The binder covers a patch on a Pseudomonas response regulatory domain-containing protein, made of two helical stretches and the loop between them. The patch mixes leucine and methionine side chains with acidic residues and exposed backbone.

Target sequence: MKPRSLDIQRQILVLEDDPRQRELLTEILTEQGLNVVAVASSDDALAHMDTRGSDTKLVIADVNVPGMLDGLAFAQLAAASWPTVPFIIISGYIDQDLAILPRRAAFLPKPWGVDDLCQLVENLLPRR

Starting binder, a 64-residue miniprotein: PISQSRAKKVFKSFINLLKRAGFTEEEIEEAFEESKEEFKGDIENKEEFRRFFKQFFENLLKLQ

The binder's first helix lies along target residues Asp43 to Asp50 and reaches Ser81 and Trp82. Its third helix faces the target loop from Val65 to Asp70 and the helix beyond. All structures and binding effects described here are computed, and none is measured. Each step mutates the baseline, meaning the best binder so far, and is compared with it.

What happens when phenylalanine 14 goes to valine and arginine 20 to isoleucine?

Result: Computed binding goes up, and both mutations enter the baseline. In the first helix, Phe14 lay against target Met68, Leu69 and Leu77, whereas Val14 meets Leu46 and Leu77. The smaller side chain may make room for the third helix, whose Phe49 now reaches target Met68 and whose Arg50 and Phe53 reach Leu69. Ile20 gives up arginine's hydrogen bond to the target's Ser81 backbone but still rests on Ser81 and Trp82. Either mutation could account for the gain.

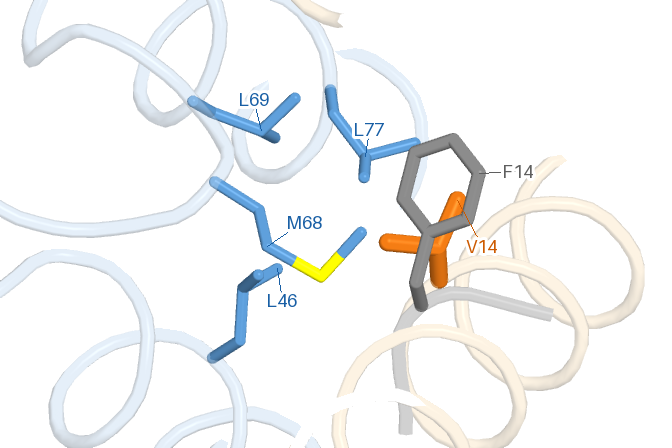
Phenylalanine 14 to valine beside target Leu46, Met68, Leu69 and Leu77, with the old side chain gray, the new one orange and target residues blue. Each close-up shows one of several predicted models, with close polar atoms joined by dashes; the text counts only contacts that most of the models share.

How does the binder fare with leucine 18 to isoleucine and phenylalanine 53 to leucine?

Result: It is predicted to bind much worse. Ile18 only grazes target Leu77, which Leu18 packed against. Leu53 keeps just a faint touch on target Leu69, where the ring covered Leu69 and Ala73. The binder's Arg50 also loses two hydrogen bonds to the loop backbone, suggesting that looser packing unsettles nearby polar contacts.

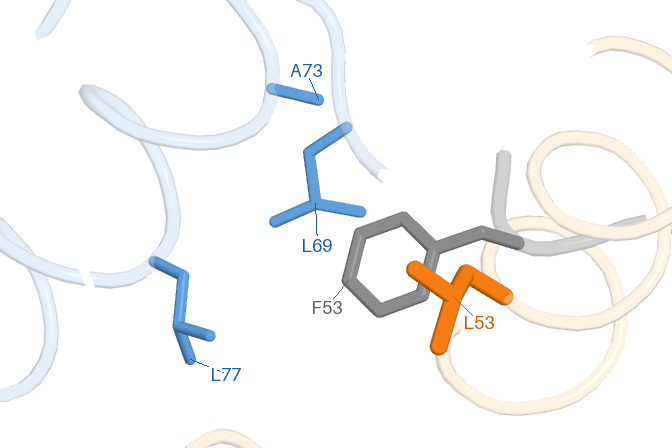
Phenylalanine 53 to leucine, with target Leu69, Ala73 and Leu77.

What follows from arginine 6 to histidine and serine 13 to isoleucine?

Result: The calculation favors the pair, and both are carried forward. His6 replaces a salt bridge to target Asp43 with a hydrogen bond and close packing on the same residue. Ile13 loses serine's hydrogen bond to target Asp50 but lies across Leu46, Ala47 and Asp50. Covering more of this helix may make up for the weaker polar contacts, though the two contributions cannot be separated.

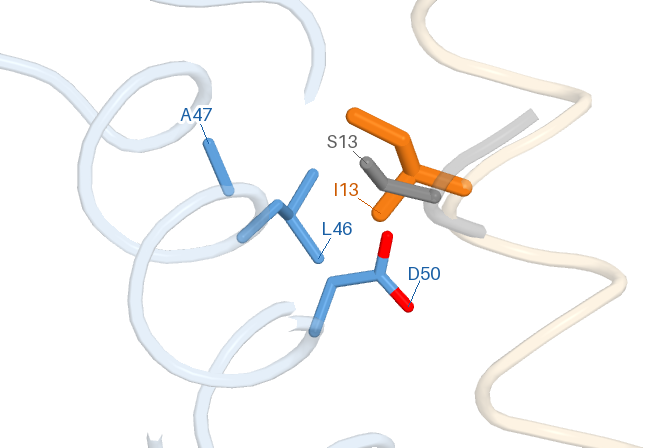
Serine 13 to isoleucine, with target Leu46, Ala47 and Asp50.

What is the effect of asparagine 16 to glutamine and isoleucine 20 to leucine?

Result: Computed binding goes down. The longer Gln16 forms a hydrogen bond to target Asp50, which Asn16 hardly reached, and Leu20 keeps the same partners, target Ser81 and Trp82. The binder's Val14 loses target Leu46, but the contacts offer no clear explanation.

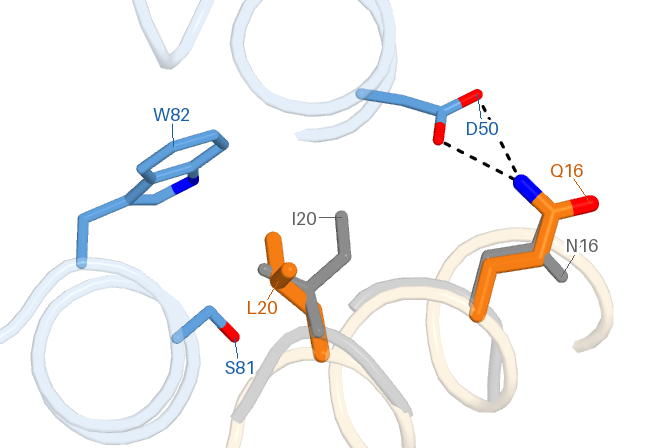
Isoleucine 20 to leucine and asparagine 16 to glutamine, with target Asp50, Ser81 and Trp82.

What about isoleucine 13 to asparagine, lysine 46 to asparagine and lysine 54 to tryptophan?

Result: Computed binding is about the same, and the baseline stays. Asn13 only brushes the three target residues that isoleucine covered. In the third helix, Asn46 adds a hydrogen bond to the target's Gly67 backbone and touches Met68. Trp54 trades a salt bridge with target Asp97 for a hydrogen bond to Asp70 and packing on Leu72, Ala73 and Gln76. Gains and losses may cancel.

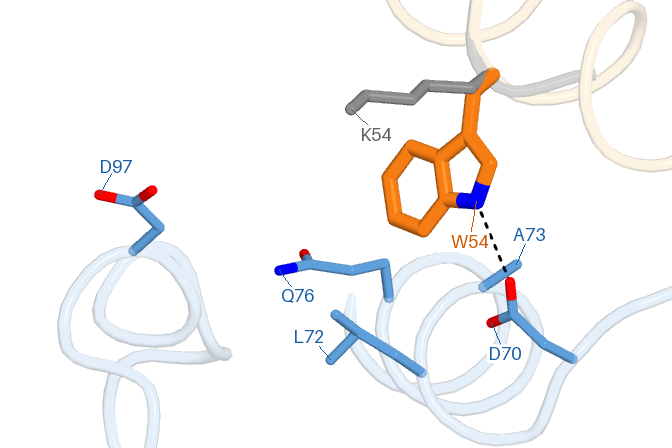
Lysine 54 to tryptophan, with target Asp70, Leu72, Ala73, Gln76 and Asp97.

How does the calculation treat phenylalanine 49 to isoleucine, arginine 50 to lysine and phenylalanine 53 to proline?

Result: It strongly disfavors them. Ile49 loses the ring's contact with target Met68, and Pro53 shifts from target Leu69 and Ala73 to Met68. Arg50 was hydrogen-bonded to the target backbone at Val65, Gly67 and Leu69, while Lys50 merely skims Met68. Lysine keeps the charge but lacks arginine's broad spread of hydrogen-bond donors, and proline can distort a helix, so several causes are plausible.

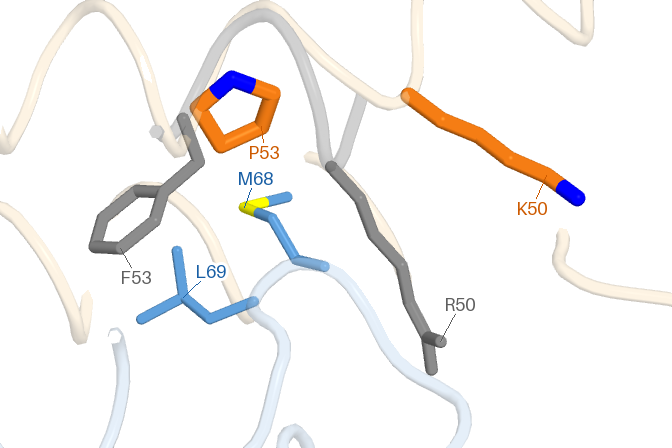
Arginine 50 to lysine and phenylalanine 53 to proline, with target Met68 and Leu69 and the old binder laid onto the new pose.

What comes of valine 10 to serine and leucine 18 to aspartate?

Result: The variant is predicted to bind far worse, and its placement on the target is too uncertain to read new contacts. Val10 packed against target Asp43 and Met68, and Leu18 against Leu77. Both replacements are polar, and burying aspartate's charge beside a leucine would probably be costly.

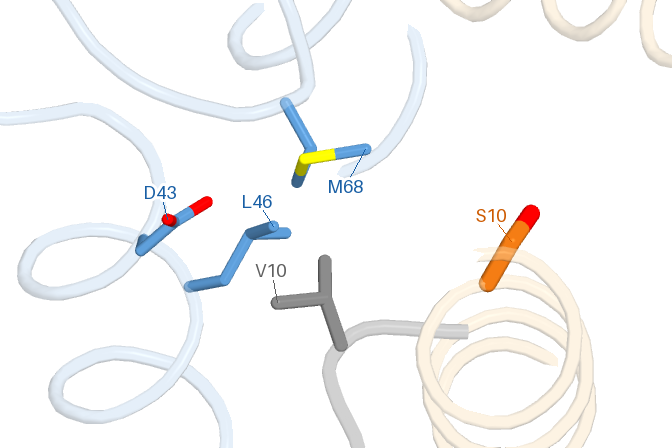
Valine 10 to serine, with target Asp43, Leu46 and Met68 and the variant laid onto the earlier design's pose.

What happens with histidine 6 to tyrosine, arginine 50 to valine and phenylalanine 53 to tyrosine?

Result: Computed binding drops sharply. Tyr6 preserves histidine's contacts with target Asp43, and Tyr53 keeps target Leu69 but loses Ala73. The largest change is at Val50, whose short, nonpolar side chain cannot replace arginine's hydrogen bonds to the loop and scarcely touches target Met68. That is the likeliest cause, although it is not isolated.

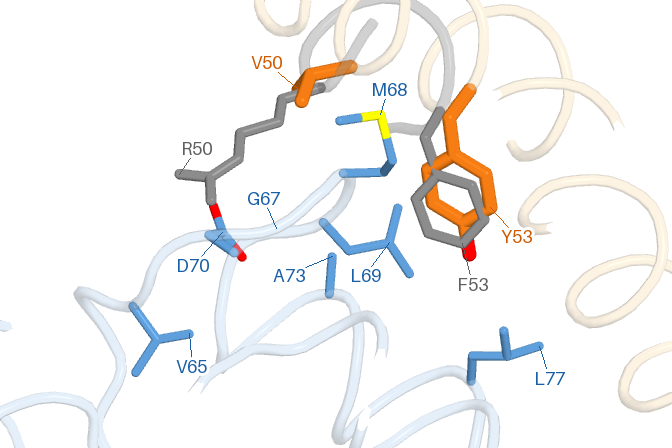
Arginine 50 to valine and phenylalanine 53 to tyrosine, with target Val65, Gly67, Met68, Leu69, Asp70, Ala73 and Leu77.

How do histidine 6 to arginine and arginine 50 to tryptophan compare with the baseline?

Result: They are heavily disfavored by the calculation. Arg6 leaves target Asp43 for a salt bridge with Asp44. Trp50 makes none of arginine's backbone hydrogen bonds and has only marginal contact with target Met68. Bulk alone appears to be no substitute for donors that fit the loop.

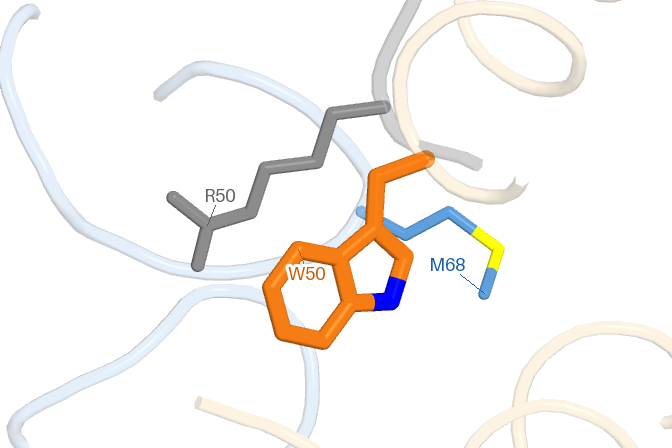
Arginine 50 to tryptophan, with target Met68 and the old binder laid onto the new pose.

What is the outcome of valine 14 to alanine and phenylalanine 53 to threonine?

Result: Computed binding falls a long way. Ala14 barely reaches target Leu46 and Leu77, both of which valine packed against, and Thr53 moves from target Leu69 and Ala73 to Met68. The binder's Phe49 loses Met68 while other residues pick up new contacts. Shrinking both side chains probably leaves the hydrophobic center underfilled.

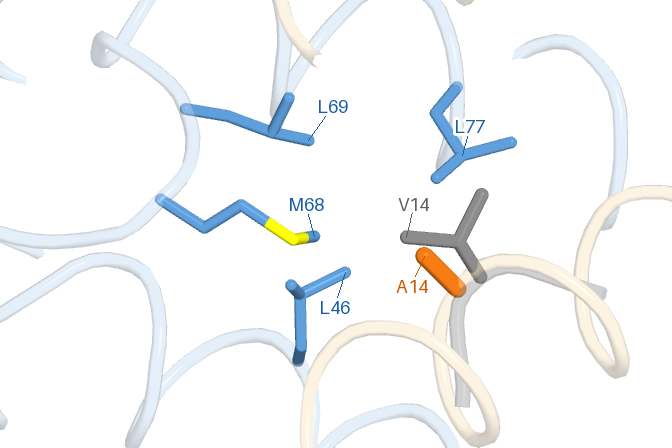
Valine 14 to alanine, with target Leu46, Met68, Leu69 and Leu77.

What do phenylalanine 49 to histidine and phenylalanine 53 to leucine do?

Result: This binder is predicted to bind worse. The more polar His49 keeps little of the packing on target Met68. Leu53 touches target Met68 and Leu69 but no longer Ala73. Both designs with Leu53 lose ground, consistent with a preference for phenylalanine, though each has a second mutation.

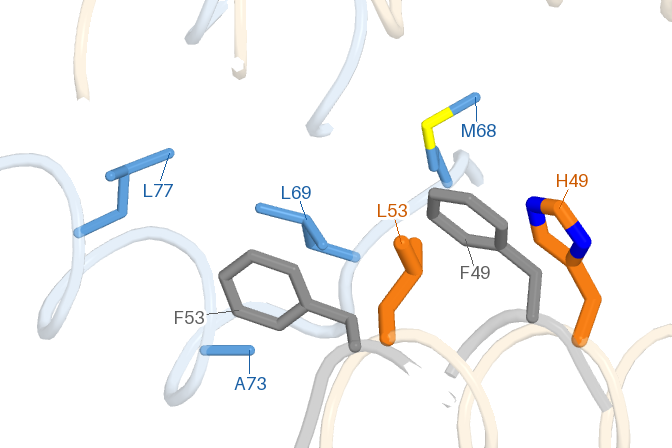
Phenylalanine 53 to leucine and phenylalanine 49 to histidine, with target Met68, Leu69, Ala73 and Leu77.

How does the design respond to isoleucine 13 to phenylalanine and lysine 46 to phenylalanine?

Result: Computed binding is essentially unchanged, so neither is kept. Phe13 covers the same target residues as isoleucine: Leu46, Ala47 and Asp50. Phe46 adds target Met68 to lysine's contact with Gly67. Both positions seem to have room for a ring without clearly profiting from one.

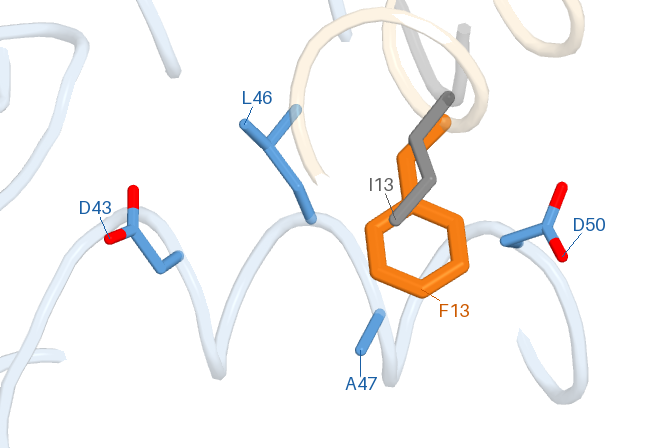
Isoleucine 13 to phenylalanine, with target Asp43, Leu46, Ala47 and Asp50.

What follows from alanine 21 to glutamate and lysine 54 to alanine?

Result: The calculation strongly disfavors the pair and yields no reliable arrangement of the complex. Ala21 sat against target Ala80 and Ser81, where a long, charged side chain may not fit. Ala54 cannot form lysine's salt bridge with target Asp97. The earlier Trp54 variant lost that bridge without a net penalty, which points tentatively to Glu21, although tryptophan brought contacts of its own.

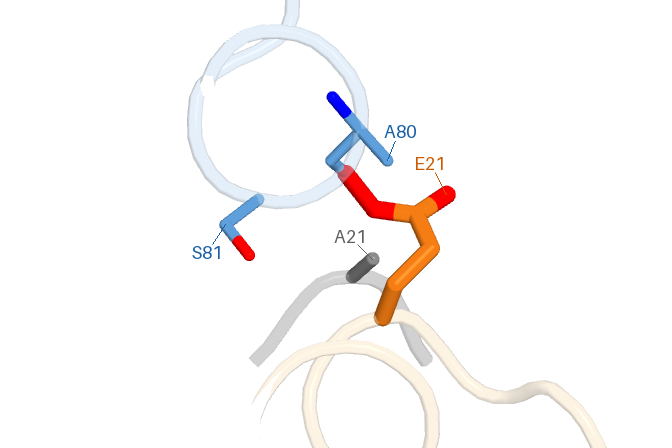
Alanine 21 to glutamate, with target Ala80 and Ser81.

What is the effect of isoleucine 20 to arginine and arginine 50 to lysine?

Result: Computed binding goes down steeply. Arg20 still packs on target Ser81 and Trp82 and regains its hydrogen bond to the Ser81 backbone, while the binder's Leu17 shifts from Trp82 to Ser81. Lys50 lies loosely along the target loop without arginine's three backbone hydrogen bonds. Positive charge by itself seems insufficient there.

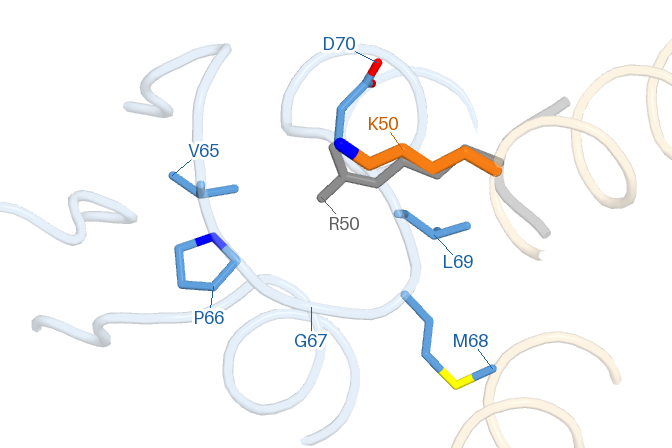
Arginine 50 to lysine, with the target loop from Val65 to Asp70.

What about isoleucine 2 to proline, lysine 46 to glutamate and glutamate 48 to threonine?

Result: The variant is predicted to bind better, and all three mutations join the baseline. Glu46 stays against target Gly67 and adds a hydrogen bond to its backbone. Pro2, in the binder's opening loop, gives up a contact with target Met68, and position 48 has no lasting target contact before or after. The new bond may help, but Asn46 also bonded there without a net gain, so the contacts explain this only in part.

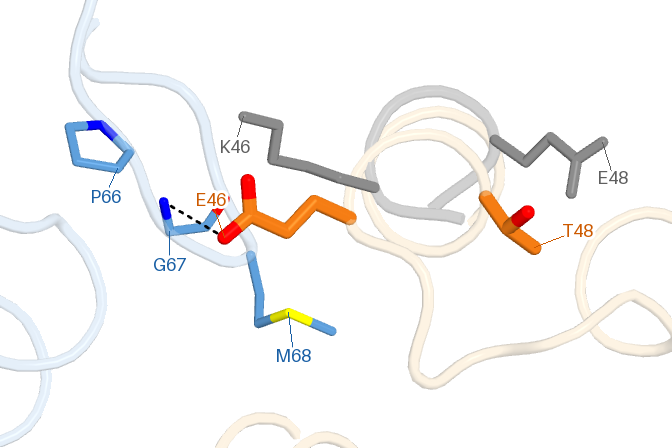
Lysine 46 to glutamate and glutamate 48 to threonine, with target Pro66, Gly67 and Met68.

How does the binder fare with valine 14 to phenylalanine and phenylalanine 57 to leucine?

Result: The calculation disfavors it. Phe14 adds target Leu69 to valine's contact with Leu77, while third-helix Leu57 keeps target Leu77 but exchanges Gln76 for Ala73. The binder's Glu46 loses its hold on target Gly67. Moving bulk from one helix to the other may shift how the binder sits on the loop.

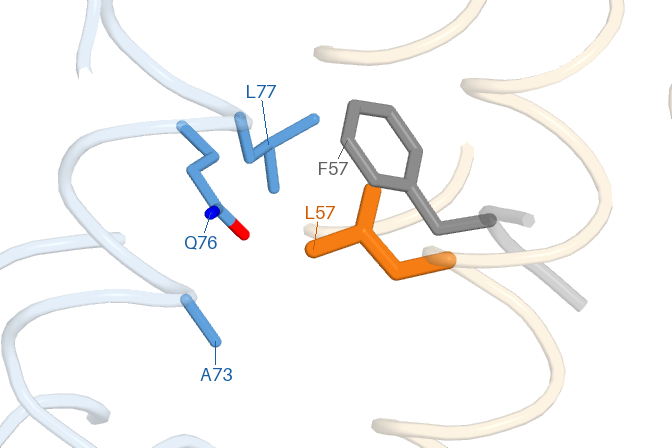
Phenylalanine 57 to leucine, with target Ala73, Gln76 and Leu77.

What happens with isoleucine 20 to arginine and phenylalanine 57 to leucine?

Result: Computed binding is much lower. Arg20 again bonds to the target's Ser81 backbone, but the binder's Leu17 loses Trp82 and its Ala21 loses Ser81. Leu57 leaves target Gln76 and Leu77 for Leu69. Disturbed packing at either site could be responsible.

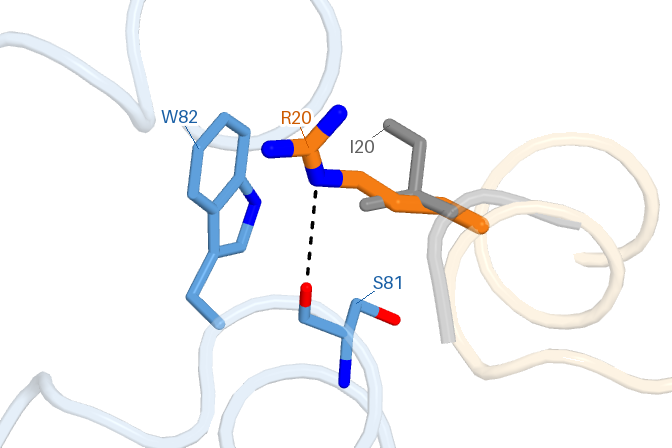
Isoleucine 20 to arginine, with target Ser81 and Trp82.

What comes of isoleucine 20 to arginine and leucine 60 to methionine?

Result: This variant is predicted to bind far worse. Position 60 makes no stable target contact with either side chain. Arg20 adds its bond to target Ser81, while the binder's Ala21 loses Ser81, His6 loses Met68 and Glu46 loses its bond to Gly67. Arginine is the likelier cause, though Met60 could act through the binder's fold.

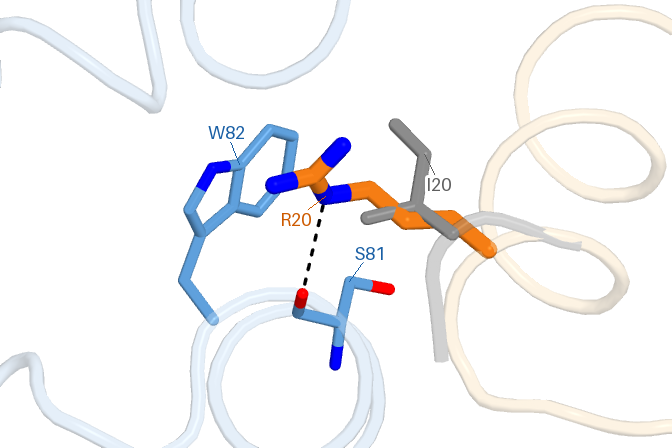
Isoleucine 20 to arginine, beside target Ser81 and Trp82.

How does the calculation treat isoleucine 20 to arginine, phenylalanine 56 to methionine and phenylalanine 57 to leucine?

Result: It disfavors them by a wide margin. Position 56 has no persistent target contact in either form, and Leu57 keeps target Leu77 but swaps Gln76 for Leu69. Arg20 bonds to target Ser81, with the same losses at binder residues 6, 21 and 46. Every return to Arg20 accompanies a large predicted drop, suggesting that a compact hydrophobic residue suits this spot better.

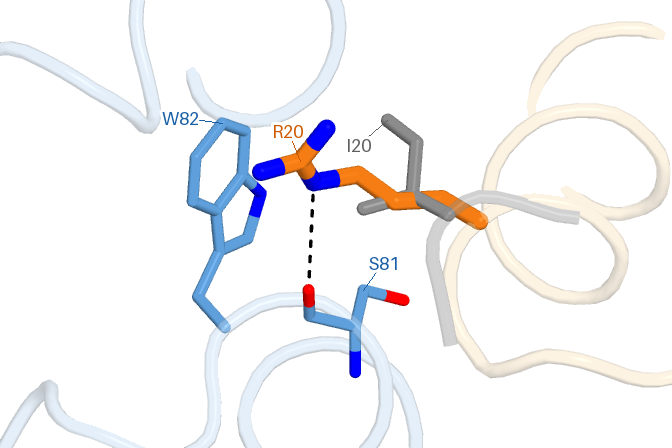
Isoleucine 20 to arginine, shown against target Ser81 and Trp82.

The best design overall carries Pro2, His6, Ile13, Val14, Ile20, Glu46 and Thr48. It is predicted to bind far better than the starting binder, with a confidently modelled interface.

Final sequence: PPSQSHAKKVFKIVINLLKIAGFTEEEIEEAFEESKEEFKGDIENEETFRRFFKQFFENLLKLQ

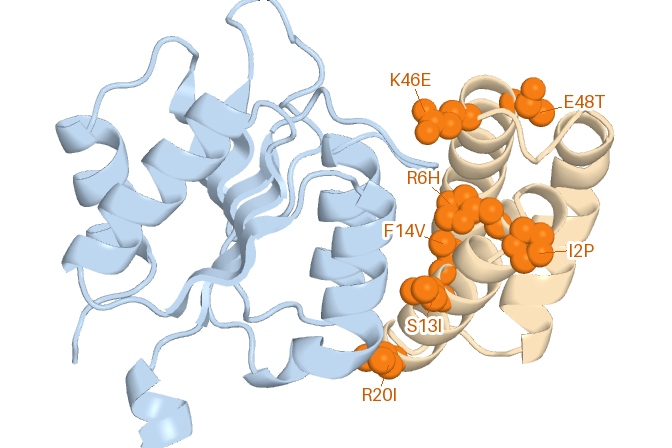
The whole final complex, with the target pale blue, the binder pale orange and side chains that differ from the start as orange spheres.

For this target, the predictions favor a well-fitted hydrophobic center beside a polar anchor, with the caution that every mutation is tested in combination. The anchor is the binder's Arg50, hydrogen-bonded to the target backbone at Val65, Gly67 and Leu69. Binder phenylalanines 49, 53 and 57 cover target Met68, Leu69, Ala73, Gln76 and Leu77. From the first helix, Val10 meets target Met68, and Val14, Leu17 and Leu18 gather on Leu77, with medium size preferred at 14. Isoleucine at 20 and a small residue at 21 suit the target surface from Ala80 to Trp82. At the edges, the favored design places His6 by target Asp43, Ile13 over Leu46 and Ala47, and Glu46 by Gly67, although binder positions 13 and 46 appear tolerant.

The predictions argue against replacing the binder's Arg50, even with lysine, shrinking its three interface rings, putting polar or charged groups at 10, 18 or 21, and giving up isoleucine at 20 for an extra hydrogen bond.